# Mutating a nanobody against a viral uracil-DNA glycosylase-like protein

The target is a uracil-DNA glycosylase-like domain-containing protein from a viral metagenome, and its sequence may represent just one domain.

Target sequence: MSLIYEINNLQTNWKDWFLNYSKEICEIDKKLSEEKPLYNTLSIFPKQEHIFRCFNYFNIKNTKVVIIGQDCYHGKNQANGLCFSVDNEIKNPPSLRNILKELNSDLEIKRTSSDFTDLGQQGILFLNCSLTVLEKSPLSHMEYWYKLTNQVIEKISSDNENIVFVLWGNFAKNKKKYIDTKKHFILEATHPSPLSANRGEFFGCKHFSKINELLL

The binder is a nanobody (VHH) of 121 residues.

Starting design: QVQLVESGGGLVQAGDSLRLSCAASGLTFSRYLMGWFRQAPGREREFVASITSGGSTRYGTDSVKGRFAISRDNAKNTMYLQMNSLKPEDTAVYYCAAKSLSRLLGPLDYWGQGTQVTVSS

This is the structural model for those sequences.
């Protein structure tokens, strides 16, 4: 696996930012390479060309919304490089099903598309705090990525104003410490997973209409 | 076909008030987030104020807060901007705009042609 190769393919100024962290990137690449012989029948998700996908739609200063996810989907063909998103032919994971339900209720629409590429192109960064995961092993690469992705959040916060940060669940809410909350808007709710969403705070949060109001 | 038509602009003295109106037709007004923008010569268009269909308001810079008041009358399909204590720096073309509540992000769906407000010192 060559993370530096994928960073050099980026068409945004995230390329130059990540190259300034090339030491950290090479350390992650080393850890992934050392892991591969131990789990040679298991895949790393997402596909190598999708690992930095969320960074390839717009430059840092064109960021409008950041949605923070914890980890990649660890099942085959699920993770596509955008947090919570799957490709349209893939069965919707439970959290994504609840996100689409709230989106449709809030905006009074009938979106069925699970691929968030169109929203990424509109200025939403769908950021997982771990950009890779070992097949069937949730949270397996969090330790590799979290320091770097914390720096991503801080860079976005420092370079911009009036970004909407969407923080669903306690893990995402803990990322507030990397966000200048005087400069930006924070939208908080419980996590969209069925265990949290059915407790009443995710459904009815109306974060999608709120994004539209804040960014008018 | 949708139309947004601004009125109420003109030439006034510093300290005066003006009330701008935006008449909307060809849309279901209650389904739109409505807003006022302005553009002074040689400057970028800037956000002035917005109002949801339910009446929640948001204002742009500190310079307009407390002096301007946005409102809407859904029965008349009309949005208003009450501008008090006008200053020469408020001189601009004022635009009405509408964004569908049925889409996440994206550009504003409709713009008016604008109305000139000129504040002399």
């Amino acid at each position: 696996m060559s993370l530096i190769y994928e960073i050099n393919n980026l068409q945004t100024n995230w390329k130059d930012w990540f190259l300034n962290y090339s030491k950290e990137i090479c350390e992650i690449d080393k850890k992934l390479s050392e892991e591969k012989p131990l789990y040679n029948t298991l895949s790393i998700f997402p596909k190598q060309e999708h690992i930095f996908r969320c960074f390839n739609y717009f430059n840092i200063k064109n960021t409008k919304v950041v949605i923070i996810g914890q980890d990649c989907y660890h099942g085959k063909n699920q993770a596509n490089g955008l947090c919570f998103s799957v490709d349209n032919e893939i069965k919707n994971p439970p959290s994504l099903r609840n996100i689409l339900k709230e989106l449709n209720s809030d905006l009074e629409i009938k979106r069925t598309s699970s691929d968030f590429t169109d929203l990424g192109q509109q200025g939403i960064l769908f950021l997982n705090c771990s950009l890779t995961v070992l097949e069937k092993s949730p949270l397996s690469h969090m330790e590799y990525w979290y320091k770097l992705t914390n720096q991503v959040i801080e860079k976005i916060s420092s370079d911009n104003e009036n970004i909407v940060f969407v923080l669903w669940g306690n893990f995402a809410k803990n990322k507030k410490k990397y966000i200048d909350t005087k400069k930006h808007f924070i939208l908080e709710a419980t996590h969209p997973s069925p265990l949290s969403a059915n407790r009443g705070e995710f459904f009815g949060c109306k974060h999608f209409s709120k994004i539209n109001e804040l960014l008018l | 076909q949708v139309q947004l038509v601004e009125s109420g602009g003109g030439l006034v003295q510093a300290g005066d008030s003006l009330r701008l109106s935006c008449a909307a037709s060809g849309l279901t007004f209650s389904r739109y987030l409505m807003g006022w923008f302005r553009q002074a010569p040689g400057r970028e268009r800037e956000f002035v104020a917005s109002i949801t269909s339910g009446g929640s308001t948001r204002y742009g810079t500190d310079s307009v807060k407390g002096r301007f008041a946005i409102s809407r009358d859904n029965a008349k399909n009309t949005m208003y901007l009450q501008m008090n204590s006008l200053k020469p720096e408020d001189t601009a073309v004022y635009y009405c705009a509408a964004k569908s509540l049925s889409r996440l992000l994206g550009p504003l769906d409709y713009w008016g042609q604008g109305t000139q407000v000129t504040v002399s010192s």

The site includes the target's last helix, around Phe208 to Leu215, and the terminal Leu216. Target residues Leu107, Glu108, Leu119, Gln122 and Ile124 lie alongside. Numbering is sequential along each chain, not by an antibody scheme.

Every structure and verdict here comes from computation rather than an assay. Each variant mutates the nanobody and is compared with the working design, the best so far.

## 1. Ser56 to Thr, Leu101 to Phe

Ser56 in CDR2 has no steady contact, and Leu101 in CDR3 grazes target Leu107. Does this variant gain or lose predicted affinity?

Result: It loses predicted affinity. Thr56 brushes target Glu213 and Phe101 rests on target Ser209, but binder Arg31 loses its hydrogen bond to the target's Leu107 backbone. That loss may outweigh the added packing.

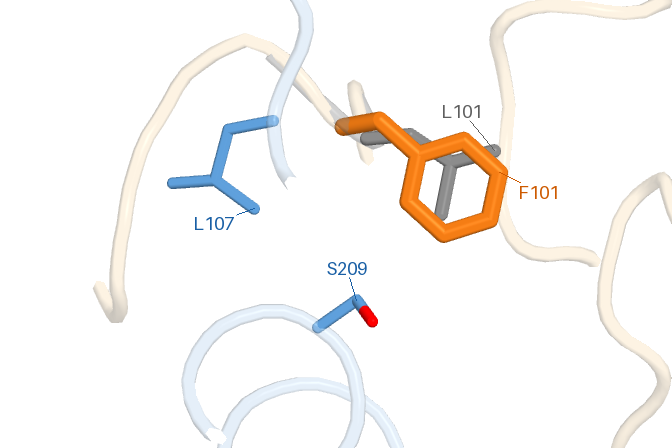
Leu101 to Phe near Leu107 and Ser209, with the old side chain gray, the new one orange and target residues blue. Dashes in these pictures mark polar contacts in a single prediction; a bond that most other predictions lack is treated as absent in the text.

## 2. Leu33 to Asp, Leu105 to Pro

Leu33 in CDR1 lies against target Glu213 and Leu216. Leu105 in CDR3 contacts target Gln122, Ile124 and Ile211, and its backbone hydrogen-bonds to Asn212. Would these mutations be a step backward?

Result: Yes, predicted binding worsens sharply, and no reliable complex emerges. Aspartate could repel target Glu213, while proline cannot donate a backbone hydrogen bond. Either might be enough.

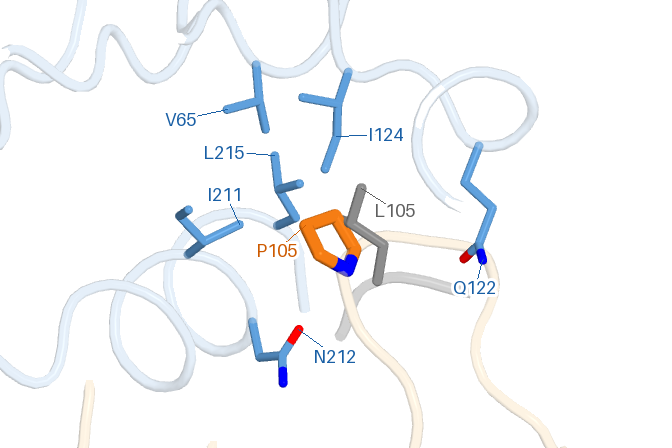
Leu105 to Pro, with target Gln122, Ile124, Ile211 and Asn212.

## 3. Arg31 to Ser, Leu104 to Phe

Arg31 in CDR1 forms a salt bridge with target Glu108 and bonds to the Leu107 backbone. Leu104 in CDR3 nestles among target Leu119, Ile124, Phe208 and Ile211. True or false: variant and working design are predicted to bind about equally?

Result: False; predicted binding is far worse, with the nanobody's placement uncertain. Serine cannot form the salt bridge, and phenylalanine may fit the hydrophobic pocket poorly.

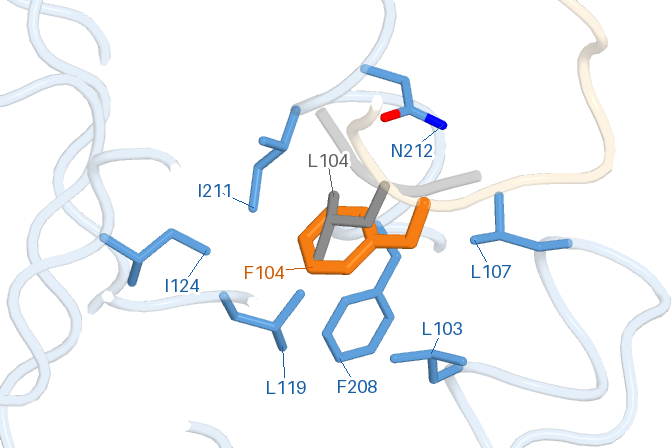
Leu104 to Phe, with target Leu119, Ile124, Phe208 and Ile211.

## 4. Ser30 to Arg, Thr52 to Ser

Ser30 in CDR1 makes no lasting contact, and Thr52 in CDR2 leans on target Glu213. What do these mutations do to predicted affinity?

Result: They raise it greatly, and both enter the working design. Arg30 has no steady partner and Ser52 only skims target Glu213, so the contacts do not explain the gain. Extra positive charge near an acidic surface may help.

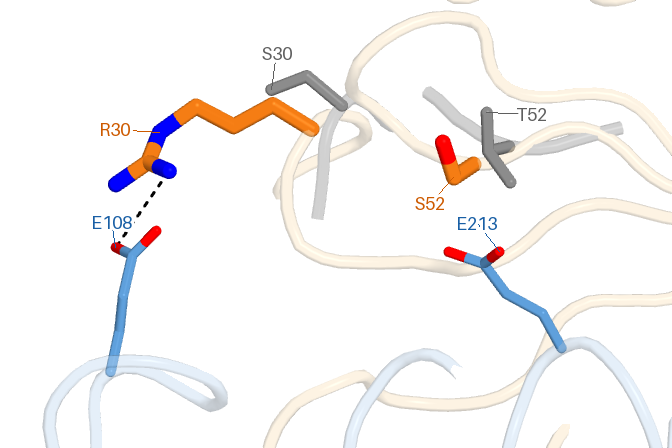
Thr52 to Ser and Ser30 to Arg, with target Glu108 and Glu213.

## 5. Arg30 to Ser, Leu105 to Pro

Arg30 holds no steady contact. Leu105 touches target Gln122, Ile124 and Ile211 and bonds through its backbone to Asn212. Which direction does predicted binding move?

Result: Steeply downward, with no trustworthy binding arrangement. Proline at 105 is common to this variant and variant 2, which makes it the likelier cause, though it is never tested alone.

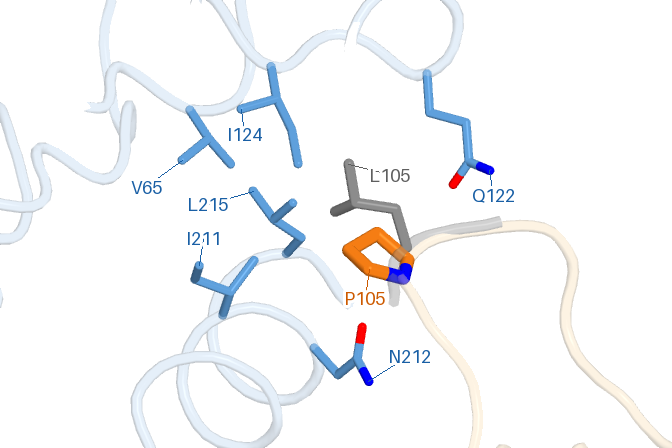
Leu105 to Pro, with target Val65, Gln122, Ile124, Ile211 and Asn212.

## 6. Lys99 to Thr, Ser102 to Tyr

In CDR3, Lys99 lies along target Asn212 and Leu216, while Ser102 lightly touches target Leu107 and Ile109. Would this count as affinity maturation?

Result: No, predicted affinity erodes badly, and the complex cannot be placed with confidence. Threonine lacks lysine's reach and charge, and tyrosine may crowd the space serine occupies.

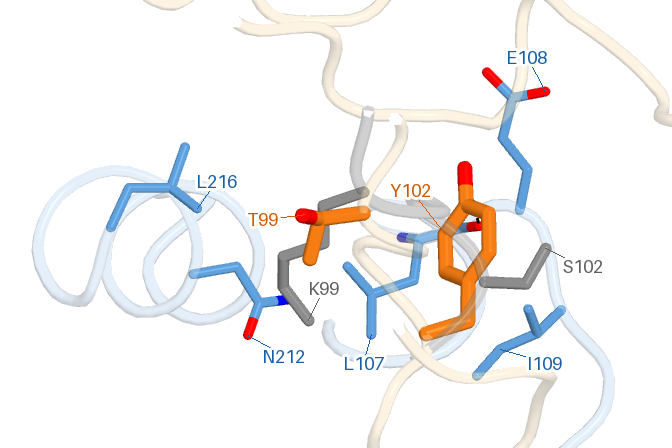
Ser102 to Tyr and Lys99 to Thr, with target Leu107, Ile109, Asn212 and Leu216.

## 7. Lys99 to Ser, Arg103 to Gln

Lys99 contacts target Asn212 and Leu216, and Arg103 in CDR3 makes a backbone hydrogen bond to Asn212. Is predicted affinity gained or lost?

Result: Much of it is lost, and no dependable pose remains. Glutamine could keep the backbone bond, so the shorter side chain at 99 or the loss of positive charge seems more likely to matter.

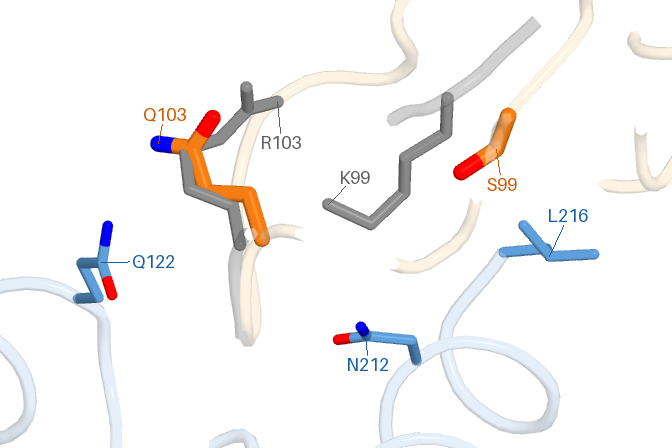
Arg103 to Gln and Lys99 to Ser, with target Gln122, Asn212 and Leu216.

## 8. Ser100 to Asp

Ser100 in CDR3 has no steady contact with the target. Would aspartate here be a step backward?

Result: Yes, predicted binding worsens greatly. Asp100 also stays clear of the target, but binder Gly106 loses its backbone hydrogen bond to target Gln122. The effect is probably indirect, through the shape of this version of the loop.

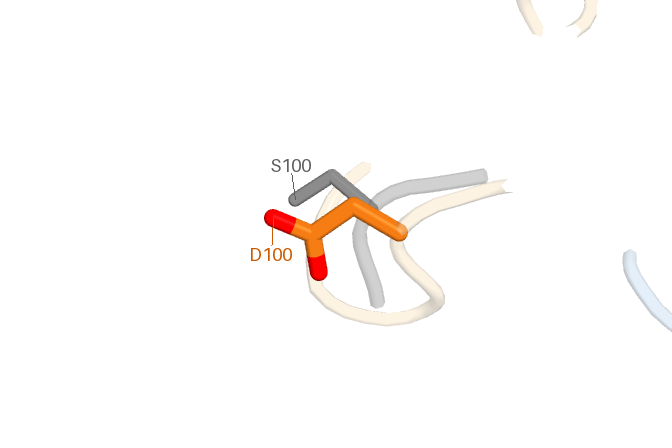
Ser100 to Asp, with no target residue close enough to draw.

## 9. Ser52 to Lys, Arg103 to Met

Ser52 skims target Glu213, and Arg103's backbone bonds to target Asn212. True or false: predicted binding stays about the same?

Result: False; it is predicted to be far worse, and the docking becomes uncertain. Lysine may be too long for position 52 despite the nearby acid, and methionine removes a charge from CDR3.

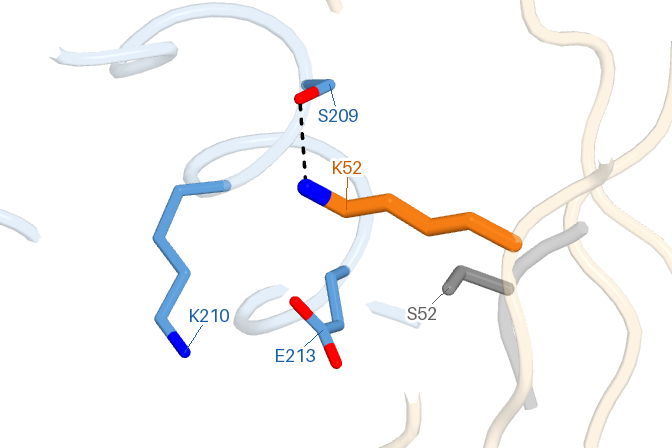
Ser52 to Lys, with target Ser209, Lys210 and Glu213.

## 10. Leu101 to Phe, Leu108 to Val

In CDR3, Leu101 grazes target Leu107, and Leu108 sits against target Leu216. What happens to predicted affinity?

Result: It rises, and both mutations are kept. Phe101 lightly touches target Leu107 and Asn212, Val108 only brushes Leu216, and binder Arg58 gains a hydrogen bond to the Leu216 backbone. The smaller valine may let the target's tail resettle. Phe101 also appears in the lower-ranked variant 1, so any benefit from it seems to depend on context.

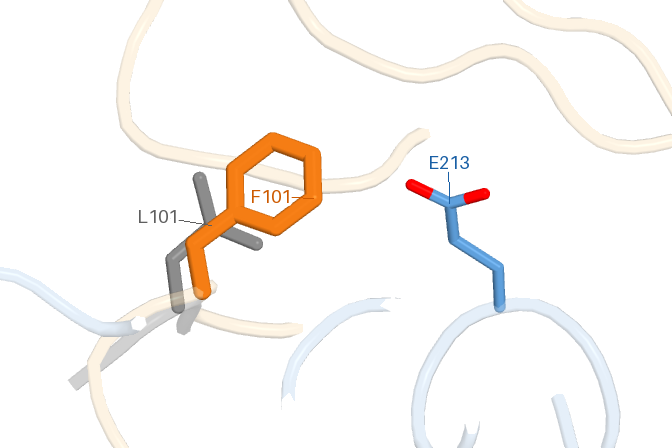
Leu101 to Phe, with target Glu213.

## 11. Ser52 to Lys, Leu104 to Thr

Ser52 is in slight contact with target Glu213, and Leu104 occupies the pocket of target Leu119, Ile124, Phe208 and Ile211. Which way does predicted binding go?

Result: Far downward, without a credible pose. Small, polar threonine probably underfills the pocket. Lys52 also features in variant 9, however, so the cause cannot be pinned on position 104.

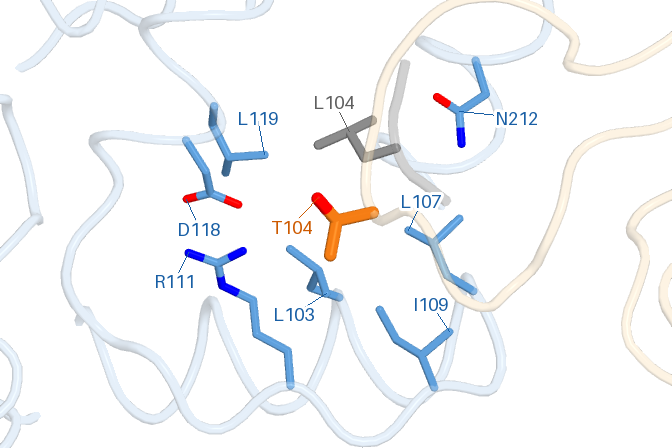
Leu104 to Thr, with target Leu103, Leu107, Ile109 and Leu119.

## 12. Ser56 to Asp, Arg58 to Met

Ser56 brushes target Glu213. Arg58 in CDR2 hydrogen-bonds to the backbone of target Glu213, Leu214 and Leu216 and rests on Leu214. Are these affinity-maturing mutations?

Result: No, predicted affinity erodes severely. Met58 keeps the Leu214 packing but none of the hydrogen bonds, and Asp56 puts negative charge beside target Glu213. Both probably hurt, as the exposed carbonyls at a helix end suit a positive donor.

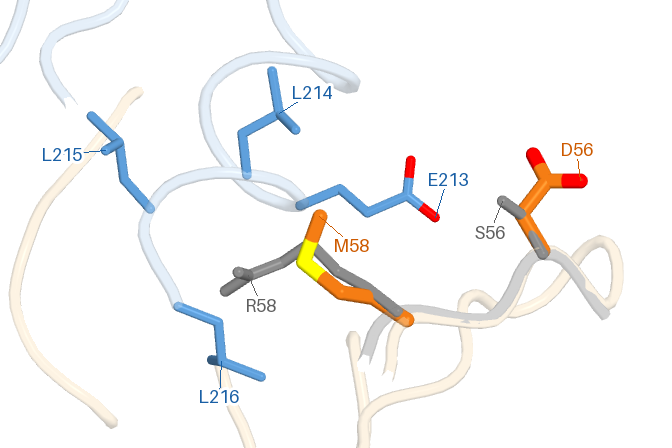
Arg58 to Met and Ser56 to Asp, with target Glu213, Leu214, Leu215 and Leu216.

## 13. Gly54 to Ser

Gly54 in CDR2 makes no lasting target contact. Does serine gain or lose predicted affinity?

Result: Neither, and the working design keeps glycine. Ser54 finds no partner either, which probably explains the flat outcome.

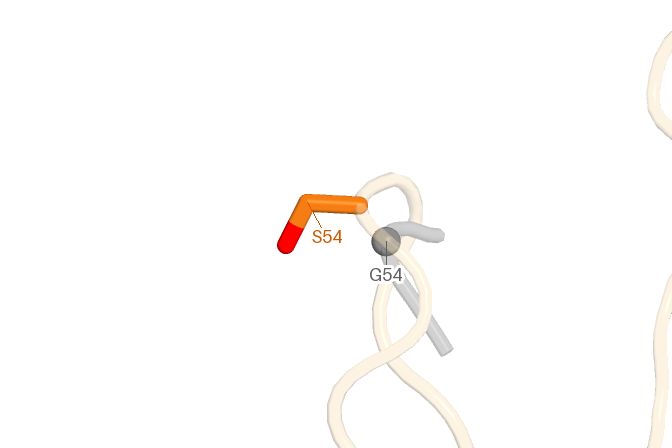
Gly54 to Ser, with no target residue within drawing range.

## 14. Gly35 to Pro, Arg103 to Lys

Gly35 in CDR1 just reaches target Leu216, and Arg103's backbone bonds to target Asn212. Would this pair be a step backward?

Result: Yes, a large one in predicted binding. Pro35 presses on target Leu216, and Lys103 keeps the backbone bond. Binder Phe101 and Ser102 gain hydrogen bonds to target Asn212 and Leu107, respectively. However, binder Arg58 loses its bond to Leu216, and Lys99 loses both its Leu216 packing and a bond to Asn212. Proline may displace the target's tail.

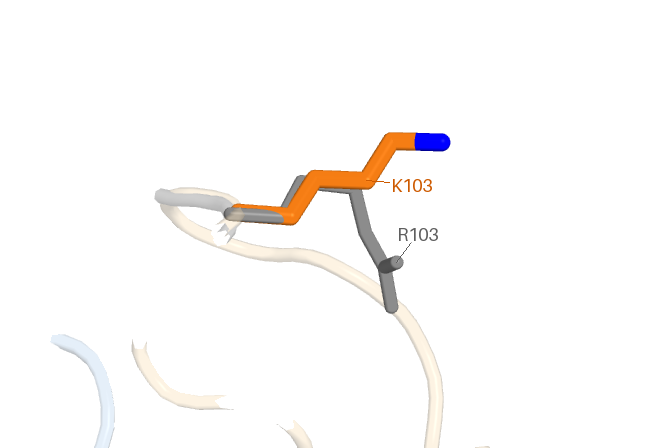
Arg103 to Lys, with no target residue near enough to show.

## 15. Ser100 to Asp

Ser100 still lacks a steady contact, now in a loop carrying Phe101 and Val108. True or false: variant and working design are predicted to bind about equally?

Result: False; the variant is predicted to bind better, and Asp100 is kept. It has no steady contact itself, but binder Ser56 gains a hydrogen bond to target Glu213. Binder Phe101 gains a backbone bond to target Asn212, while Lys99 loses its bond there. The reversal from variant 8 suggests that aspartate's effect on the loop depends on positions 101 and 108.

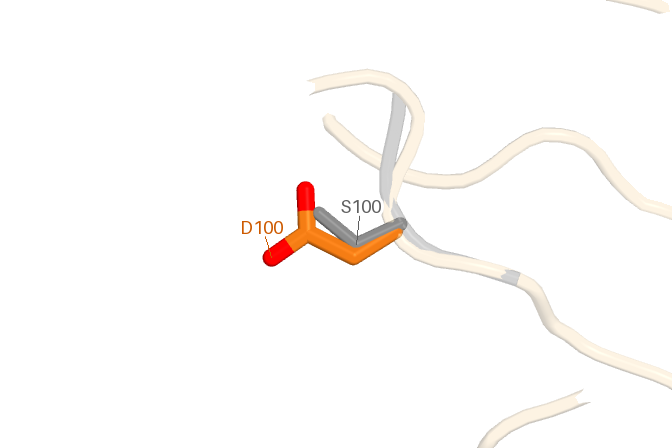
Ser100 to Asp, with no target residue close enough to appear.

## 16. Arg31 to Lys, Phe101 to Leu

Arg31 forms a salt bridge with target Glu108. Phe101 now lies against target Leu107 and Glu108, its backbone bonded to Asn212. What do these mutations do to predicted affinity?

Result: They reduce it greatly. Lys31 holds no steady contact, and Leu101 only grazes target Leu107 and Asn212. Binder Lys99 regains its Asn212 bond, but Leu33, Ser56 and Arg58 lose contacts with target Asn212, Glu213 and Leu216, respectively. Charge alone seems insufficient at 31, though losing the aromatic ring may contribute.

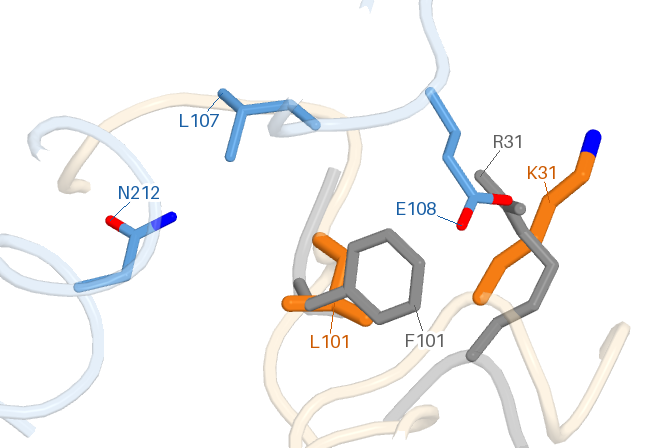
Phe101 to Leu and Arg31 to Lys, with target Leu107, Glu108 and Asn212.

## 17. Gly35 to Val, Ser50 to Trp

Gly35 lightly touches target Leu216, and Ser50 in CDR2 brushes target Glu213 and Leu216. Which direction does predicted binding move?

Result: Sharply downward. Both new residues pack against target Leu216, and Trp50 also contacts Glu213 and bonds to its backbone. Yet binder Arg30, by now paired with target Glu108, loses that salt bridge, as does Arg31, and Leu33 leaves target Asn212. The added bulk may lever CDR1 away.

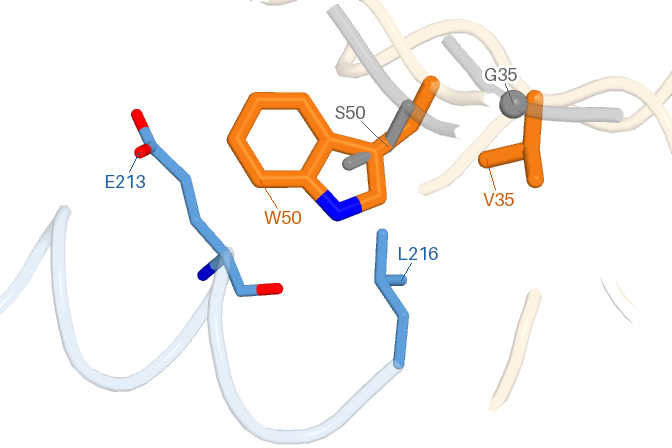
Ser50 to Trp and Gly35 to Val, with target Glu213 and Leu216.

## 18. Gly54 to Ser

Gly54 remains without a steady contact in the working design, which now carries Asp100. Would serine mature affinity here?

Result: No, predicted affinity stays about flat, and glycine is retained. Ser54 again makes no lasting contact.

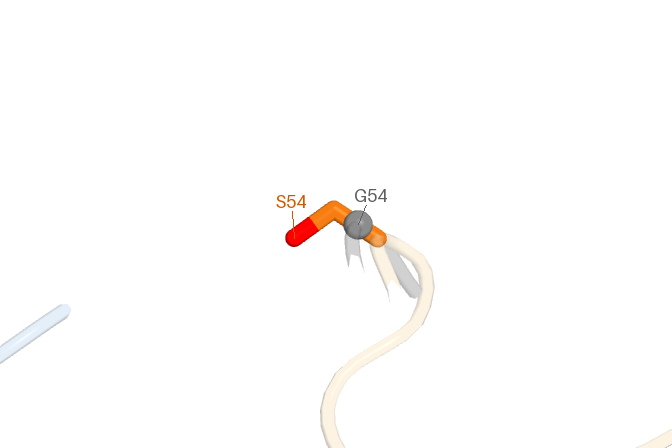
Gly54 to Ser, with no target residue close enough to draw.

## What does this target want from a binder?

The best design is variant 15, carrying Ser30 to Arg, Thr52 to Ser, Ser100 to Asp, Leu101 to Phe and Leu108 to Val. It is predicted to bind far better than the start, with a confidently modelled interface.

Final design: QVQLVESGGGLVQAGDSLRLSCAASGLTFRRYLMGWFRQAPGREREFVASISSGGSTRYGTDSVKGRFAISRDNAKNTMYLQMNSLKPEDTAVYYCAAKDFSRLLGPVDYWGQGTQVTVSS

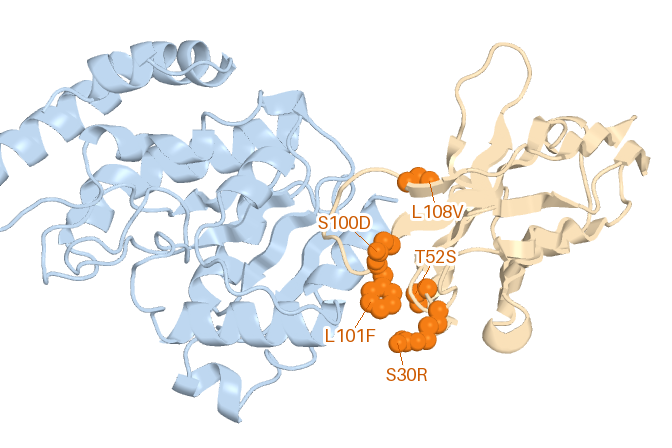
The final complex, with the target pale blue, the binder pale orange and side chains that differ from the start as orange spheres.

The predictions favor leucines at binder 104 and 105 on the hydrophobic patch around target Ile124 and Ile211, with the backbone at 101, 103 and 105 bonding to target Asn212. They favor arginines at 30 and 31 for target Glu108, Arg58 for the backbone at the target's end, and Ser56 for Glu213. Binder Leu33, Phe37, Phe47 and Lys99 supply nonpolar packing around target Leu216. Phe101 and Asp100 are favored in context, alongside Val108.

The predictions argue against bulk at binder 35, 50 and 52, proline at 105, acids facing target Glu213, and replacing Lys99 or Arg103. These warnings come from paired mutations, so each position's share remains uncertain.